How does a small helical protein grip a surface that is oily in the middle and charged at the edges? That is the problem posed by this site on a Pseudomonas aeruginosa protein containing an antitoxin Xre/MbcA/ParS toxin-binding domain, where leucines and an isoleucine lie among arginines, a lysine and glutamates.

The target sequence: MGNYQSQLASRLGLHADATDLEIHAYLAAGLPIAQLRRLINDHSLDDEACDVISPGLRLKFLLCSEAISSSGATRPLRLSAEESNRLARIVHVLIVAESLFGCRDKAKRWLLKPMRRFSGSAPIALLSTQIGAGLVEELLVQLADGLVL

The starting binder, 94 residues long: DDELDELEELAKEFYNINPSSDPEAFKEAYKEIHRLGIRLVKKFIRIFKEAREEEDEEEREEILERVKEEVEELADIIEEVHERREEYMEEEQQ

The binder meets the site with its second and third helices. Each design mutates the parent, meaning the best binder so far, and is compared with it. All structures and outcomes here come from computation and remain unverified by experiment.

## Position 37

Does Gly37→Asp help or harm binding? It is predicted to harm it badly. Gly37, in helix 2, only grazes the target's Leu59, and with aspartate the model finds no reliable binding arrangement. Probably there is little room here, and no partner for a charge.

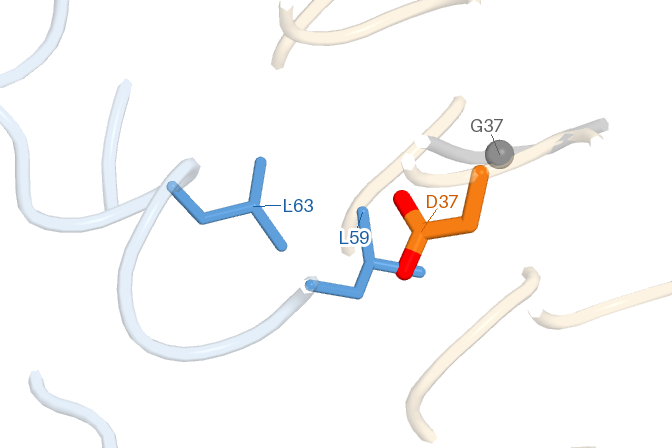
Gly37→Asp overlaid on the parent's pose by target Leu59 and Leu63, with the old side chain gray, the new orange and the target blue. Only one of the repeated predictions is pictured each time, with dashes for its possible hydrogen bonds; some don't hold up in repeat predictions, and the text doesn't count them.

## Positions 48, 75 and 82

Are Phe48→Trp, Ala75→Met and His82→Phe together expected to raise or lower affinity? They are expected to raise it, and all three enter the parent.

In helix 2, Phe48 lies against the target's Ile68 and Ser71; tryptophan instead rests on Ala67 and hydrogen-bonds to its backbone and to Ser70. In helix 3, methionine reaches target Leu63, Thr74, Arg75 and Leu77, where alanine makes no lasting contact. Phe82 settles against target Lys60, which histidine only brushes. Better filling of the interface likely helps, though the credit cannot be divided.

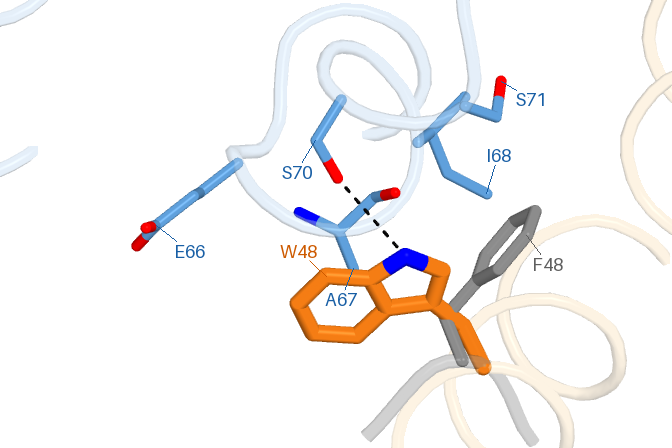
Phe48→Trp beside target Ala67, Ile68, Ser70 and Ser71.

## Positions 68, 76 and 82

Does binding drop with Lys68→Leu, Asp76→Lys and Phe82→Arg? Yes, predicted binding drops steeply, leaving no credible complex. In the parent, these helix 3 residues meet the target's Ala73, Arg75 and Lys60, respectively. The mutations remove Asp76's salt bridge and put positive charges opposite Arg75 and Lys60, so repulsion is a plausible cause.

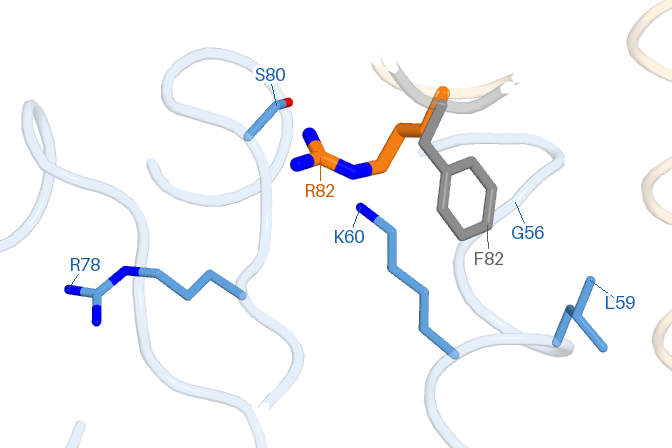
Phe82→Arg overlaid on the parent's pose near target Leu59, Lys60 and Arg78.

## Positions 38, 72 and 76

With Ile38→Asp, Glu72→Tyr and Asp76→Glu, does the binder hold on as well as before? No, it is predicted to hold far less well, with no dependable pose. Ile38, in helix 2, covers the target's Arg58, Leu59 and Leu62, and burying aspartate against leucines should be costly. The helix 3 changes may contribute too: tyrosine adds bulk beside target Ala73, and glutamate lengthens the acid that pairs with target Arg75.

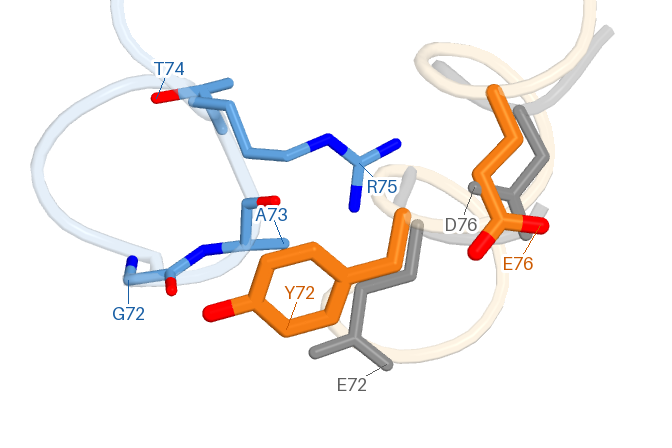
Glu72→Tyr and Asp76→Glu overlaid on the parent's pose near target Ala73 and Arg75.

## Position 93

Would passing over Gln93→Asn mean missing a better binder? No, predicted binding is about the same, so the parent stays. At this far end of helix 3, neither amide keeps contact with the target.

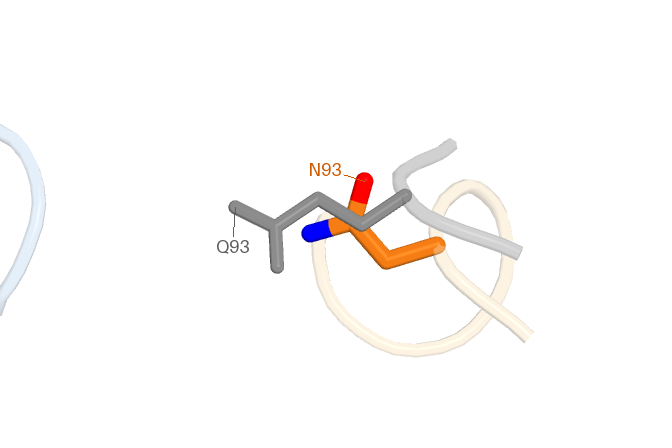
Gln93→Asn, with no target residue close enough to draw.

## Positions 30, 74 and 78

Do Tyr30→Ser, Leu74→Val and Ile78→Leu help or hurt? They hurt severely in the prediction, and no convincing complex forms. The parent's Tyr30, in helix 2, leans on target Pro55. In helix 3, Leu74 skims target Leu63 and Ile78 presses on Leu59. Losing the ring while reshaping two nonpolar side chains may spoil the fit.

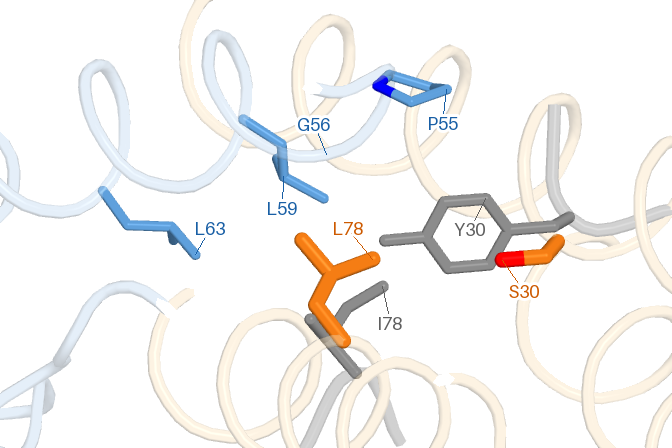
Ile78→Leu and Tyr30→Ser overlaid on the parent's pose by target Pro55, Leu59 and Leu63.

## Position 34

Should His34→Ile strengthen or weaken binding? It is expected to strengthen it, and joins the parent. Histidine, in helix 2, touches the target's Pro55, Gly56 and Leu59 and hydrogen-bonds to the Pro55 backbone. Isoleucine gives up that bond but keeps the packing, and the binder's Phe82 now reaches Leu59 too. A nonpolar side chain apparently suits this patch better, even at the price of a hydrogen bond.

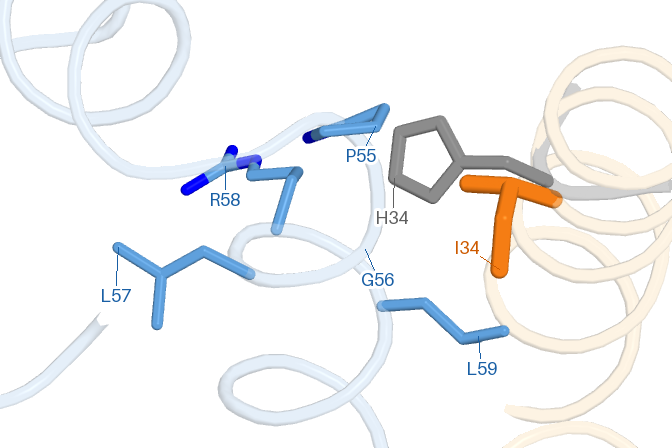
His34→Ile against target Pro55, Gly56 and Leu59.

## Positions 42, 49, 79 and 89

Does binding fall with Lys42→Glu, Lys49→Leu, Glu79→Val and Met89→Glu? No, predicted binding climbs, and all four are carried forward.

In helix 2, position 42 trades packing on the target's Leu62 for a salt bridge with Arg58, while position 49 stays out of contact. In helix 3, Val79 gives up glutamate's bridge to target Arg75 and only brushes it and Leu77. Glu89 hydrogen-bonds to target Ser80, where methionine has no steady partner, and the unchanged Glu86 gains a bridge to target Lys60. Better charge matching along the rim may explain the combined gain.

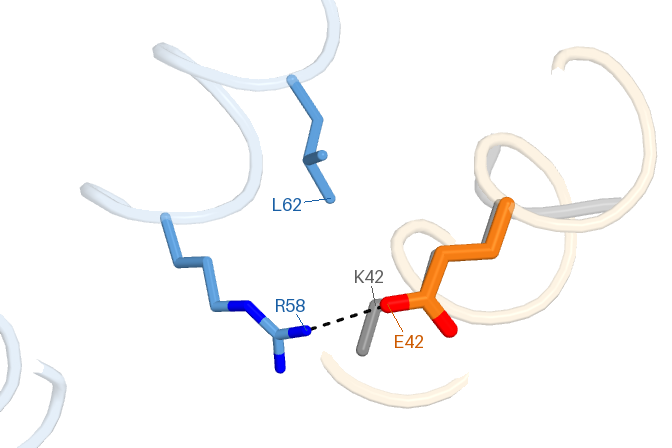
Lys42→Glu beside target Arg58 and Leu62.

## Position 86

Does the Glu86→Trp variant grip as well as the parent? Yes, about as well in the model, and it is not adopted. This helix 3 glutamate pairs with target Lys60 and touches Ser80, but sits near the like-charged Glu83. Tryptophan instead lies on the target's Ala29, Ser80 and Ala81. New packing and relief from repulsion may offset the lost salt bridge.

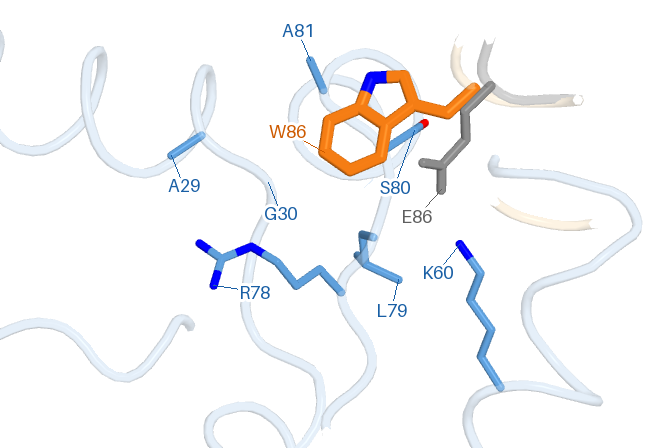
Glu86→Trp among target Ala29, Lys60, Ser80 and Ala81.

## Positions 54, 69 and 92

Would skipping Glu54→Met, Glu69→Lys and Glu92→Ala cost us a better binder? No, predicted binding declines sharply. Position 54 is in a loop and the others are in helix 3, and none holds the target before or after. Elsewhere, the binder's Tyr30 and Lys31 lose their hold on the target's Pro55 region. The contacts do not explain why.

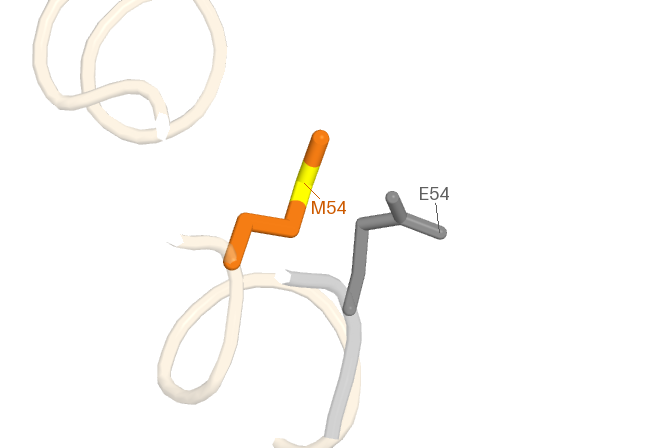
Glu54→Met, with no target residue within drawing range.

## Position 41

Is Val41→Ala a help or a harm? Neither, really, by prediction, and valine stays. In helix 2, it touches the target's Leu59, Leu62, Leu63 and Ile68. Alanine keeps only Leu62, which the binder's Glu42 now also meets. A central position can evidently be forgiving, at least of a smaller nonpolar residue.

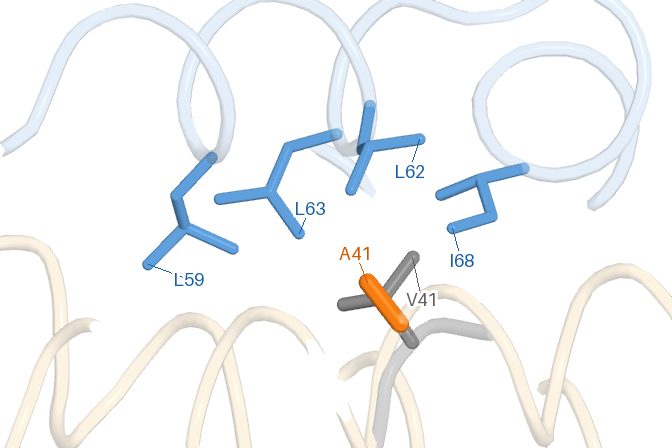
Val41→Ala facing target Leu59, Leu62, Leu63 and Ile68.

## Positions 30, 42, 86 and 89

Are Tyr30→Leu, Glu42→Met, Glu86→Asn and Glu89→Ala expected to enhance or reduce affinity? They are expected to reduce it greatly. Leucine loses tyrosine's contact with target Pro55 and Gly56. Replacing the glutamates removes the salt bridges to target Arg58 and Lys60 and the hydrogen bond to Ser80. The binder shifts, perhaps because so many rim contacts go at once.

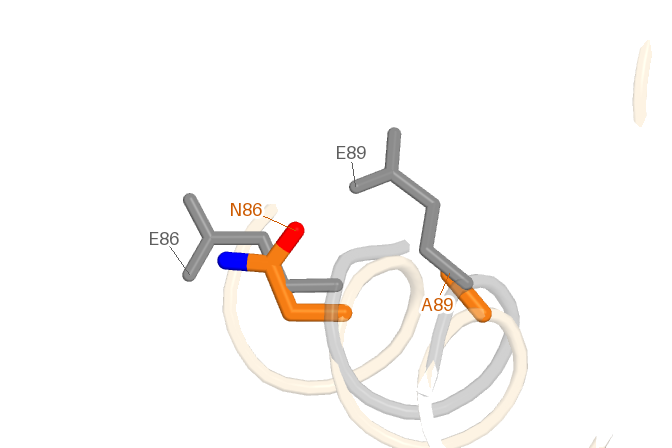
Glu86→Asn and Glu89→Ala, with the old binder overlaid on the new pose and no target residue close enough to draw.

## Position 93 on the current parent

Does binding slip when Gln93→Asn is made on this parent? No, predicted binding holds steady, and glutamine stays. It now grazes the target's Glu82, while the shorter asparagine does not, so that touch seems to matter little.

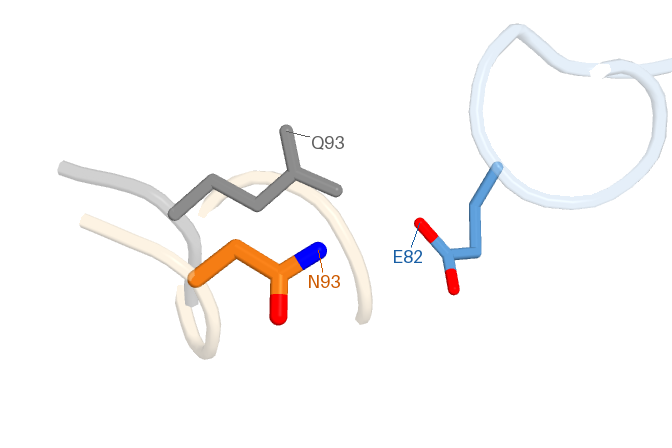
Gln93→Asn near target Glu82.

## Positions 45, 71 and 93

Does the binder keep its grip with Ile45→Gln, Val71→Ala and Gln93→His? No, the modelled grip is far weaker. In the parent, Ile45 of helix 2 and Val71 of helix 3 flank target Ile68, also touching Ala67 and Ala73, respectively. The variant docks differently: Ala71 and His93 lack steady contacts, and Gln45 hydrogen-bonds to target Ser54, Glu83 and the Pro55 backbone. Those bonds apparently cannot replace the nonpolar fit.

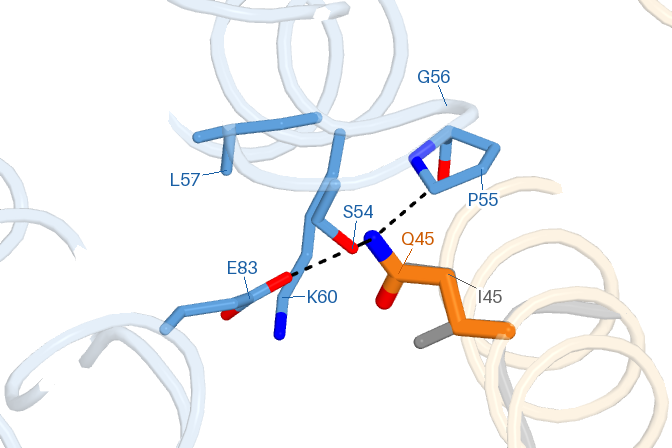
Ile45→Gln near target Ser54, Pro55 and Glu83, with the old binder overlaid on the new pose.

## Positions 24, 28 and 31

Would leaving out Glu24→Gln, Glu28→Arg and Lys31→Arg forfeit a better binder? No, computed binding is much the same, and they are set aside. Of these helix 2 positions, only 31 touches the target, and arginine rests on Pro55 as lysine does.

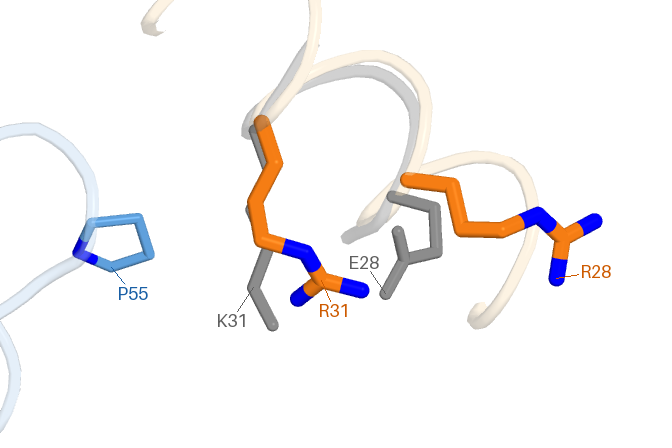
Lys31→Arg and Glu28→Arg, with target Pro55.

## Position 27

Does Lys27→Ile improve or impair binding? Neither, in the prediction, so lysine stays. Neither side chain at this helix 2 position engages the target. The binder's Glu42 loses its bridge to target Arg58, which suggests that this pair is not essential by itself.

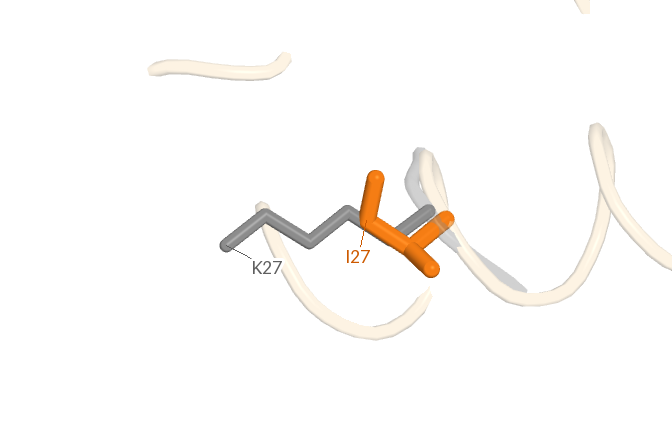
Lys27→Ile, with no target residue near enough to show.

## Positions 71, 72 and 75

Should Val71→Gly, Glu72→Phe and Met75→Tyr raise or lower affinity? They are expected to lower it, and are not kept. In helix 3, glycine nearly abandons valine's contact with target Ile68. Phe72 adds target Gly72 to the existing Ala73 contact. Tyr75 keeps target Leu63, trades Thr74 for Ala73 and Leu77, and hydrogen-bonds to the Arg75 backbone. Meanwhile, the binder's Tyr30, Lys31 and Ile45 lose contacts. The rings may alter the seating, and glycine may loosen the helix.

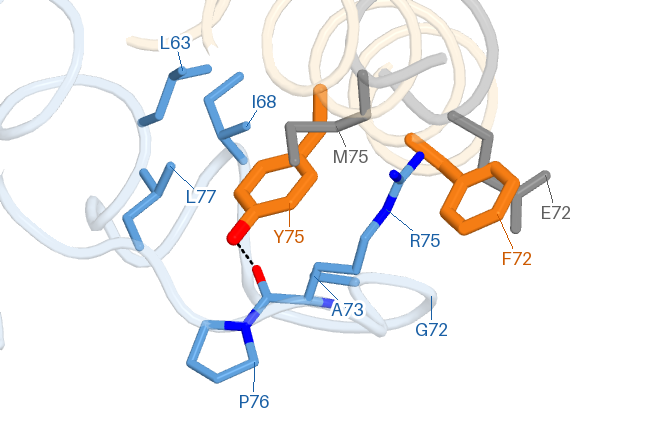
Met75→Tyr and Glu72→Phe beside target Leu63, Gly72, Ala73, Arg75 and Leu77.

## What this target wants

The best design is the last parent, carrying His34→Ile, Lys42→Glu, Phe48→Trp, Lys49→Leu, Ala75→Met, Glu79→Val, His82→Phe and Met89→Glu. It is predicted to bind far better than the start, with a confidently modelled interface.

Its sequence: DDELDELEELAKEFYNINPSSDPEAFKEAYKEIIRLGIRLVEKFIRIWLEAREEEDEEEREEILERVKEEVEELMDIIVEVFERREEYEEEEQQ

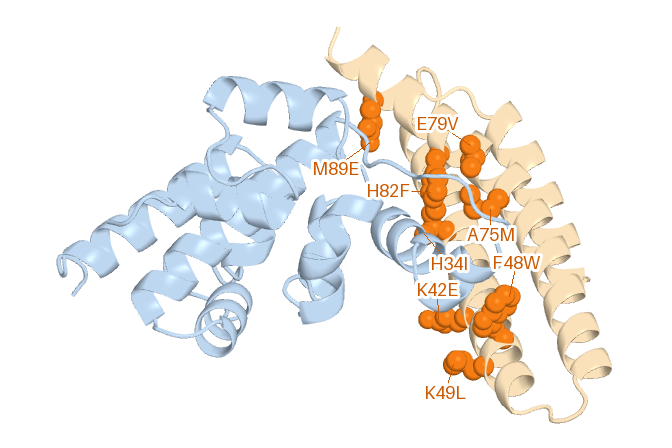
The final complex, with the target pale blue, the binder pale orange and side chains changed from the start as orange spheres.

The predictions favor a nonpolar center, with the binder's Ile34, Ile38, Ile45, Val71, Met75, Ile78 and Phe82 covering the target's stretch from Leu59 to Ile68. Position 41 accepts valine or alanine. Rings sit at the ends, with Tyr30 on target Pro55 and Trp48 on Ala67 and Ser70.

At the rim they favor acids: the binder's Glu42, Asp76, Glu86 and Glu89 face target Arg58, Arg75, Lys60 and Ser80. Some of these pairings appear dispensable singly, and tryptophan serves equally at 86.

They argue against aspartate at 37 and, from grouped mutations only, against polar residues at 38 or 45, positive charges at 76 or 82, shrinking 30 or 71, and stripping the rim acids together. Even mutations away from the interface can carry a large predicted cost.